# Substitutions in a minibinder against a RelE/ParE family toxin

The target was a type II toxin-antitoxin system RelE/ParE family toxin from Rhodobacterales.

Target sequence: MRVFVGKAFRKWAGSEAISDEDLCAAAKEAFDGNVEADLGGYLFKKRIARTGGGKSGGFRTIIGFRKKKSDRIFFLYGFPKSSRSNITRREKDALSVNAKALIEADDSQIDALKAKGTIAELECKA

Starting binder sequence: NDEEDFGILVILVHLIEIAKVLGLKVSKKFRKEAKKLLKKGKPRVKKYFGIDDEELQEVIEDLESM

Co-folded model of the target and the binder:
């Protein structure tokens, strides 16, 4: 399992004090089938639990992965539960384009995205 | 509404950056709509990403070349 964050997502997560450990744990749960909703288009809704707290009232993220096709998981977008309940169809369509491109990219393309800082790979413990 | 318009702007900036690196193409309708949204939301996008006018103009130009 390889876990990636988008540039915009990482800025948001940092502003909400969401740690890399929190993201790694959420990614592991999602990869094992624990998601809040399957949105289609390789997108899933996943809650982020706060360190030392429960999952109630935390954050919602949109992740992109297709376990059948790749071991890559991408955190694409996130928001606090209090600000909105769901993403729009327009947002879902744009995120699905991102997810498909990232999942279907070859390793050299992933390396190029990492080198430019467009995405970052998290060091998650196995 | 303004919150939904801002969310799509954030997502579009990231999509454009990914698409540039990967050489993706998008429809003319998508480009037109995305450009309109980015121009309407310039102050919020600049503040959110911590970028200046030149950096934002680069994003718009990258979009136009897709």
């Amino acid at each position: 399992m390889r876990v990636f964050v988008g540039k915009a997502f990482r800025k948001w997560a940092g502003s909400e004090a969401i740690s890399d450990e929190d993201l790694c744990a959420a990614a592991k749960e999602a990869f094992d089938g624990n998601v809040e909703a399957d949105l289609g288009g390789y997108l899933f809704k996943k809650r982020i639990a706060r360190t030392g707290g429960g999952k109630s009232g935390g954050f919602r993220t949109i992740i992109g992965f297709r376990k059948k096709k790749s071991d890559r998981i991408f955190f694409l977008y996130g928001f606090p539960k209090s600000s909105r309940s769901n993403i729009t169809r327009r947002e879902k369509d744009a995120l699905s384009v991102n997810a498909k491109a990232l999942i279907e990219a070859d390793d050299s393309q992933i390396d190029a995205l990492k080198a430019k800082g467009t995405i970052a790979e998290l060091e998650c413990k196995a | 509404n303004d919150e939904e318009d801002f969310g799509i702007l954030v997502i579009l900036v990231h999509l454009i950056e990914i698409a540039k690196v990967l050489g993706l193409k998008v429809s003319k309708k998508f480009r037109k709509e995305a450009k309109k949204l980015l121009k309407k939301g310039k102050p919020r996008v600049k503040k959110y990403f911590g970028i200046d006018d030149e950096e934002l103009q680069e994003v718009i130009e990258d979009l136009e070349s897709m």

All structures and binding effects described here were predicted by computation, not measured in a laboratory.

Candidate 1. Engineered into the starting design, the first baseline, E17V preserved predicted binding. In binder helix 1, glutamate had formed a salt bridge with target K7; valine rested against target T118 instead. The new packing may have offset the lost charge pair. The baseline stayed.

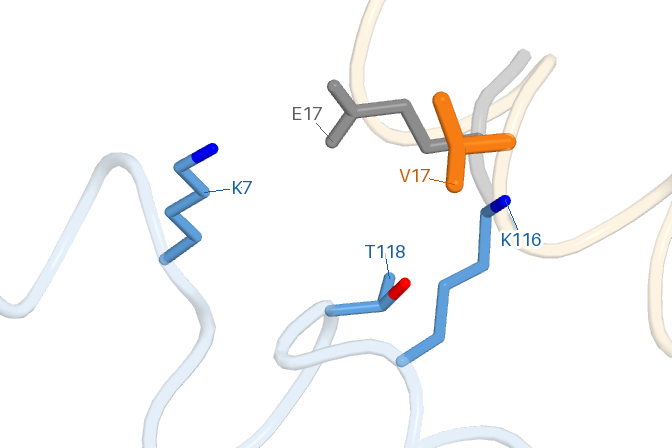
E17V near target K7, K116 and T118, with the old side chain gray, the new one orange and target residues blue. Each close-up shows one of several predicted models, with close polar atoms joined by dashes; some don't hold up in repeat predictions, and the text doesn't count them.

Candidate 2. Predicted affinity for F49K was greatly improved, making this the baseline. In binder helix 2, phenylalanine had packed against target A8, whereas lysine only grazed target K11 and S15. Binder F30 gained target D93 and V97, and binder E33 paired with target R90, although the salt bridge to target K7 disappeared. The benefit may have come from the binder settling differently.

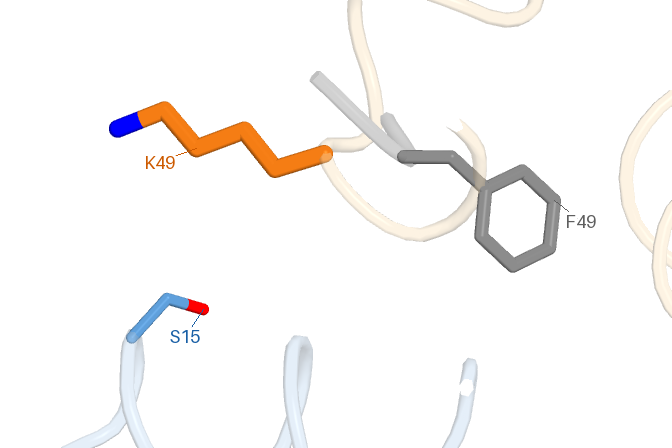
F49K near target S15, with the old binder laid onto the new pose.

Candidate 3. Relative to the baseline, H14Y, E33W and G50Q together weakened the modelled association and were dropped. Tyrosine traded a hydrogen bond to the target T118 backbone for packing against target G6 and T118. Tryptophan lost the salt bridge to target R90, while the loop glutamine reached target W12. Lost polar contacts might explain the result, but no substitution could be blamed individually.

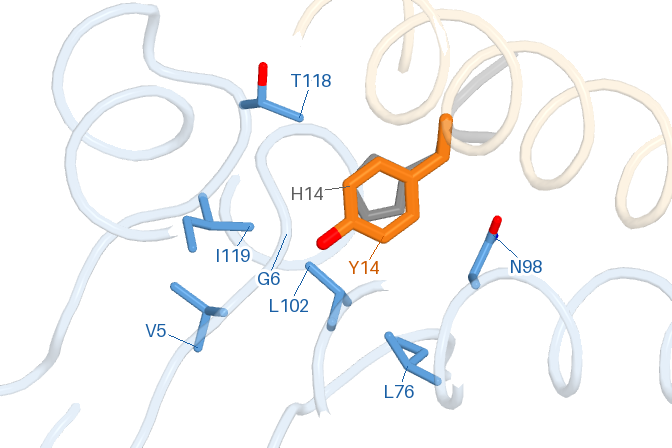
H14Y among target residues including G6, N98, T118 and I119.

Candidate 4. E17Q, I18V and E58G likely left complex formation unaffected in the model, and the baseline stayed. Valine in helix 1 kept target L102 and L113 but not N98, perhaps preserving the hydrophobic packing that mattered. Binder position 17 still skimmed target T118, and position 58, in helix 3, had no lasting contact either way.

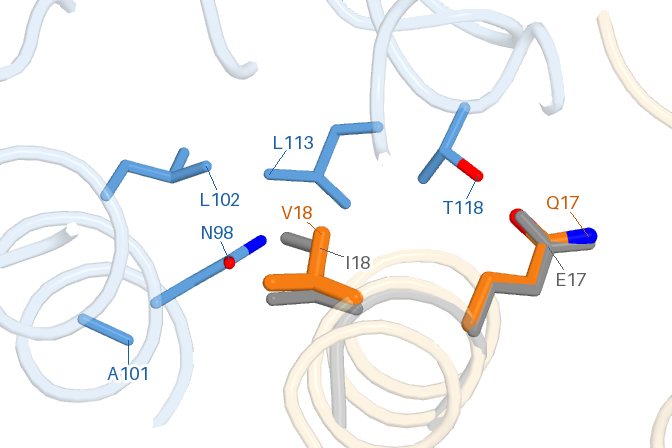
I18V and E17Q near target N98, L102, L113 and T118.

Candidate 5. K49Y, applied to the baseline, yielded a much looser predicted binder and was discarded. Light contact with target K11 and S15 gave way to light contact with A8. Binder F30 lost target D93 and V97, and binder E17 regained target K7, suggesting that an aromatic ring restored the starting arrangement in this background.

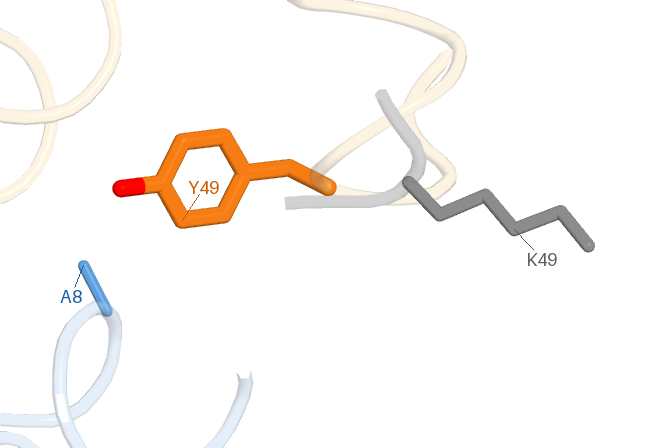
K49Y near target A8, with the old binder laid onto the new pose.

Candidate 6. Built into the baseline, F30Y preserved computed binding and was not kept. The helix 2 phenylalanine had covered target D93, A94 and V97, while tyrosine retained only A94. The contacts did not explain why this cost so little.

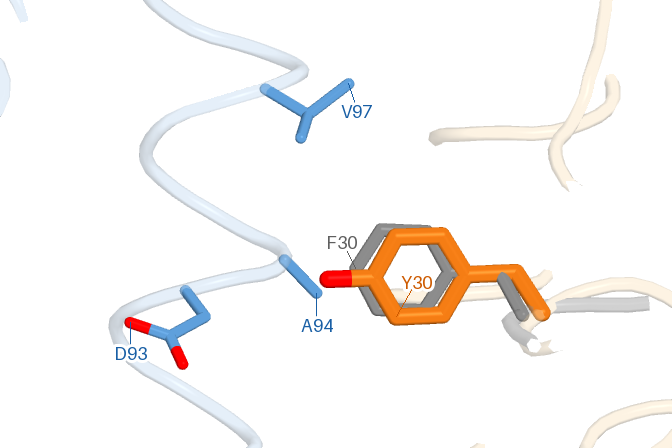
F30Y beside target D93, A94 and V97.

Candidate 7. Predicted affinity for I18R was severely compromised, so isoleucine stayed. It had nestled against target N98, L102 and L113. Arginine kept target L113, reached I119 and hydrogen-bonded to T118, while binder H14 lost its own bond there. The new bonds probably could not repay the cost of putting a charge in a largely hydrophobic site.

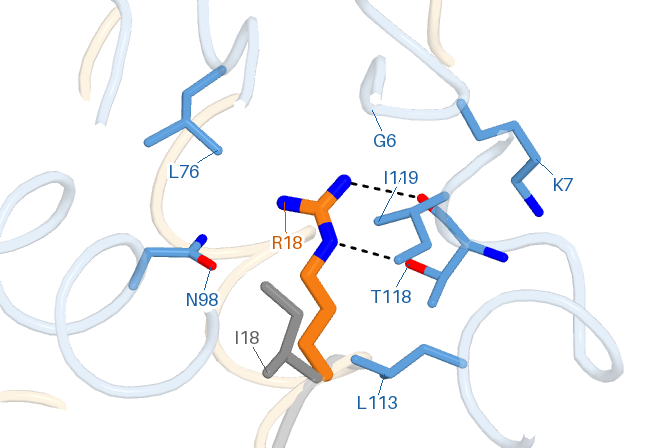
I18R among target residues including N98, L113, T118 and I119.

Candidate 8. Compared with the baseline, I11M greatly weakened the predicted association and was dropped. The helix 1 isoleucine had contacted target Y77, E91, A94 and L95; methionine lost A94. Binder H14, L15 and I18 also lost contacts, so the branched, less flexible isoleucine may have seated the helix better.

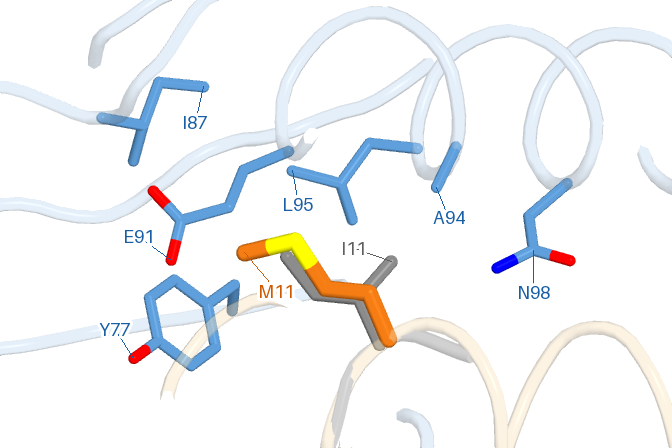
I11M among target residues including Y77, E91, A94 and L95.

Candidate 9. G7P was predicted to strongly disfavor complex formation, and glycine stayed. Proline pressed against target Y77, R84 and E91, which glycine had only brushed, but binder E4 lost target T88 and binder I11 lost target Y77. Proline adds bulk and lacks the backbone hydrogen used in helical bonding, so it may have displaced or distorted helix 1.

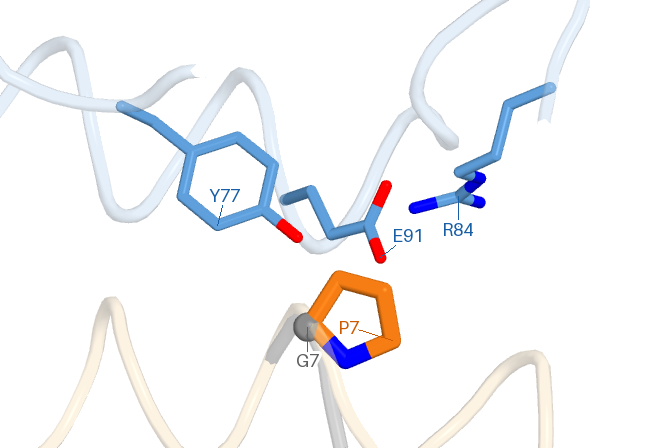
G7P beside target Y77, R84 and E91.

Candidate 10. Y48A yielded a tighter predicted binder, which became the baseline. The helix 2 tyrosine had no stable target contact in the preceding baseline, and alanine merely grazed target A8 and K11. Binder L22 gained target A101, and binder H14 switched from hydrogen bonding to packing at target T118, while some other contacts lapsed. Removing bulk may have eased the fit, though the contacts gave no clear explanation.

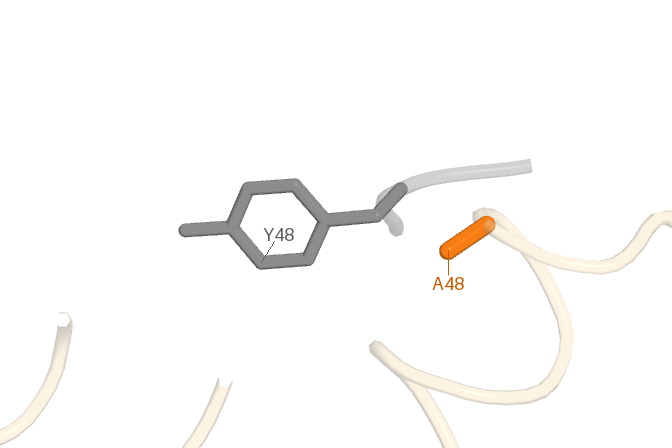
Y48A, with the old binder laid onto the new pose and no target residue close enough to draw.

Candidate 11. Introduced into this baseline, K49F sharply loosened modelled binding, and the candidate was set aside. Phenylalanine settled on target A8, replacing lysine's faint contacts with K7, A8 and K11. Binder F30 lost target D93 and A94, again suggesting that position 49 influenced how the rest of helix 2 sat.

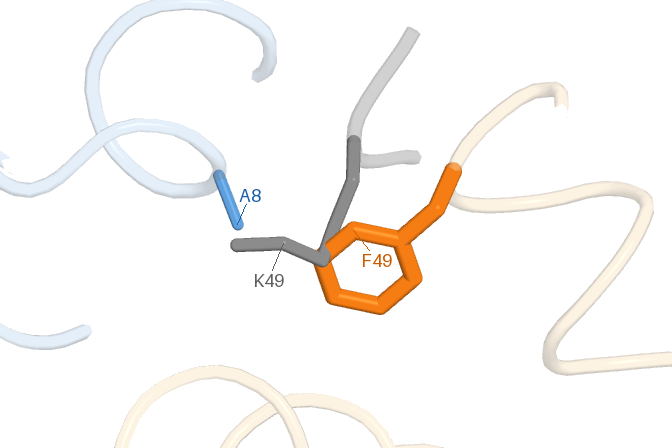
K49F beside target A8.

Candidate 12. Computed affinity for E17M was far lower, leaving the baseline unchanged. Both side chains only skimmed target T118. Binder H14 lost its packing there, while binder I18 gained target L113. These small shifts did not explain so large a penalty.

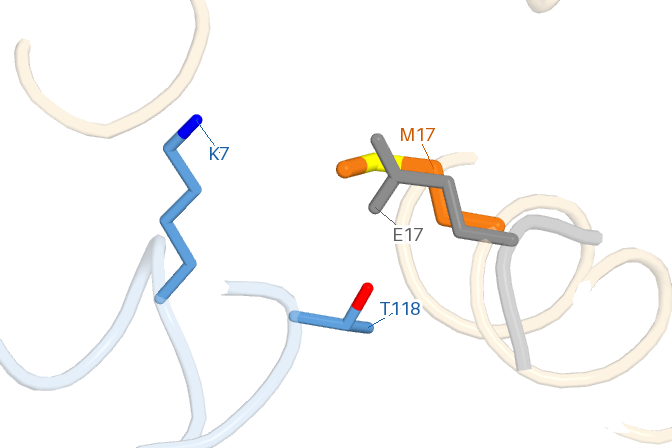
E17M near target K7 and T118.

Candidate 13. Relative to the baseline, E17M, E33I and K49F together greatly strengthened the predicted association, and all three were carried forward. Methionine still skimmed target T118, isoleucine gave up the salt bridge to target R90, and phenylalanine packed against target K7 and A8. Binder I11 gained a backbone hydrogen bond to target N98, and binder H14 regained target G6 and its bond to the T118 backbone. Two of these substitutions had been harmful alone, so their effects evidently depended on context. E33I was never tried alone, and the gain belonged to the combination.

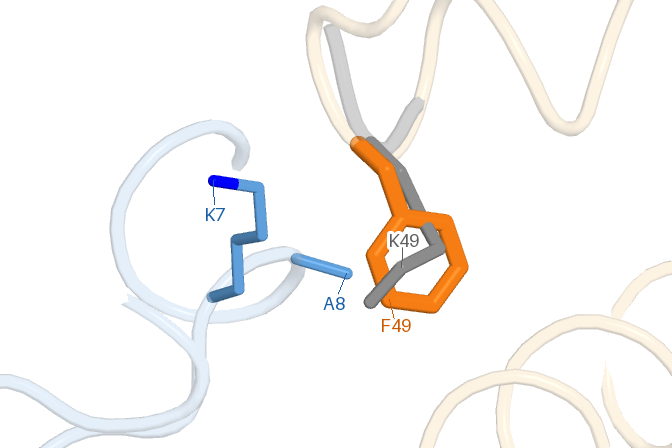
K49F beside target K7 and A8.

Candidate 14. I8L, H14F and F30Y likely left modelled complex formation unaffected and were not adopted. Leucine kept isoleucine's contacts with target R90 and E91. Phenylalanine lost histidine's hydrogen bond but lay against target G6, T118 and I119, while tyrosine kept target A94 and lost D93. Gains and losses may have balanced.

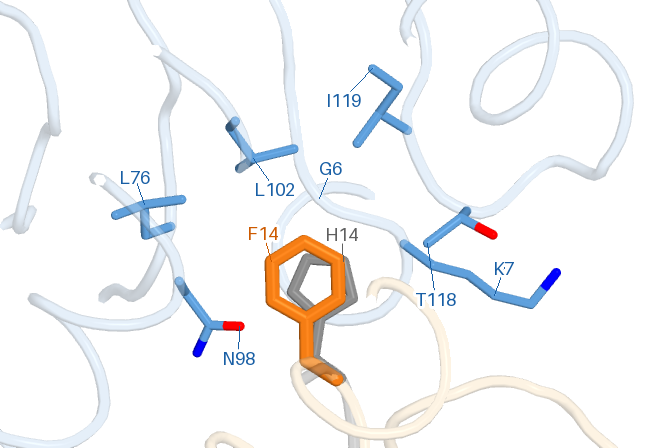
H14F among target residues including G6, N98, T118 and I119.

Candidate 15. V10L yielded a binder predicted to match the baseline, which stayed. Valine in helix 1 had scarcely reached target A8; the longer leucine packed against both A8 and Y77. Binder I11 lost its hydrogen bond to target N98, possibly cancelling any benefit.

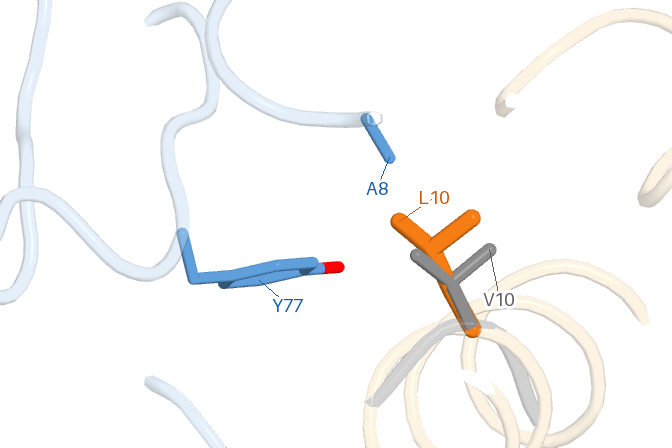
V10L beside target A8 and Y77.

Candidate 16. Placed in a loop of the baseline, L24Y preserved expected binding and was not retained. Tyrosine leaned on target A101, which leucine had only brushed. Again binder I11 lost its bond to target N98, perhaps offsetting the extra packing.

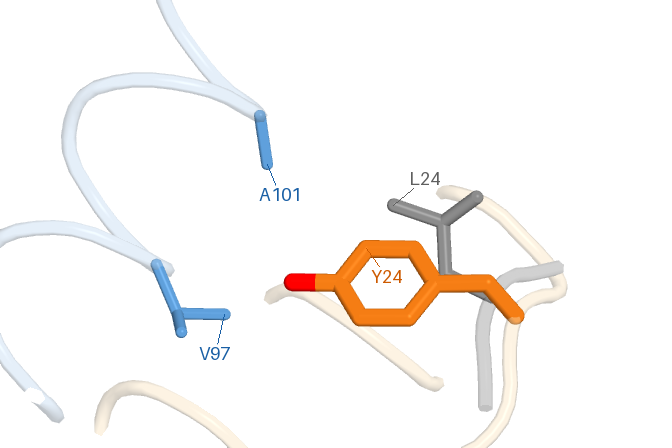
L24Y near target V97 and A101.

Candidate 17. Predicted affinity for K47E was essentially unaltered, and the baseline stayed. This helix 2 position went from grazing target K11 to making a backbone hydrogen bond with it. No salt bridge formed, which may explain why reversing the charge mattered little.

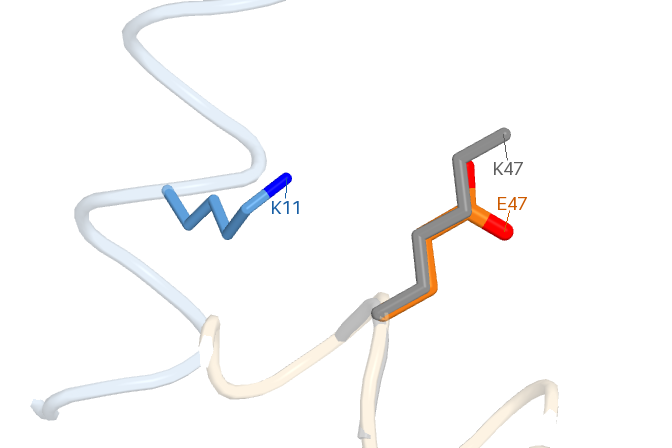
K47E beside target K11.

The best design overall was candidate 13, predicted to bind far better than the start. It carried E17M, E33I and Y48A, with position 49 back at its original phenylalanine.

Final binder sequence: NDEEDFGILVILVHLIMIAKVLGLKVSKKFRKIAKKLLKKGKPRVKKAFGIDDEELQEVIEDLESM

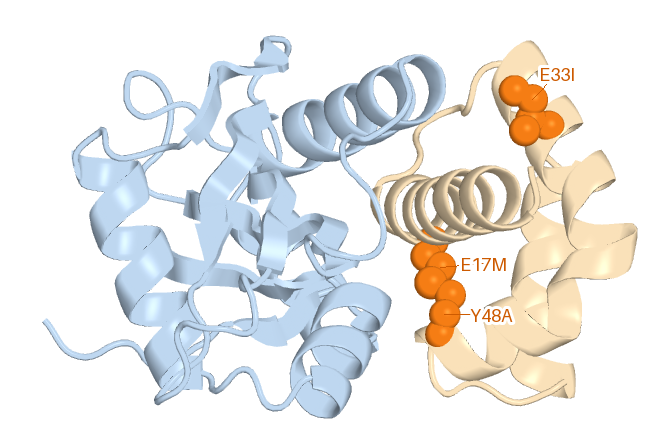
The final complex, with the target pale blue, the binder pale orange and side chains that differ from the start as orange spheres.

The predictions favored an interface carried by hydrophobic side chains along binder helix 1. Binder I8 met target R90 and E91, binder I11 met target Y77, E91, A94 and L95, and binder L15 met target V97 and N98. Binder I18, V21 and L22 surrounded target L113. The preferred binder residues were glycine at 7, isoleucine at 11 and a branched hydrophobic residue at 18. Histidine at 14 supplied a hydrogen bond to target T118, although phenylalanine was tolerated in one combination.

On binder helix 2, the predictions accepted either phenylalanine or tyrosine at 30 and favored alanine over tyrosine at 48. At 49 they preferred lysine to an aromatic ring while binder E17 and E33 were present, but favored M17, I33 and F49 together most of all. They argued against proline at 7, methionine at 11, arginine at 18, and introducing either E17M or K49F alone.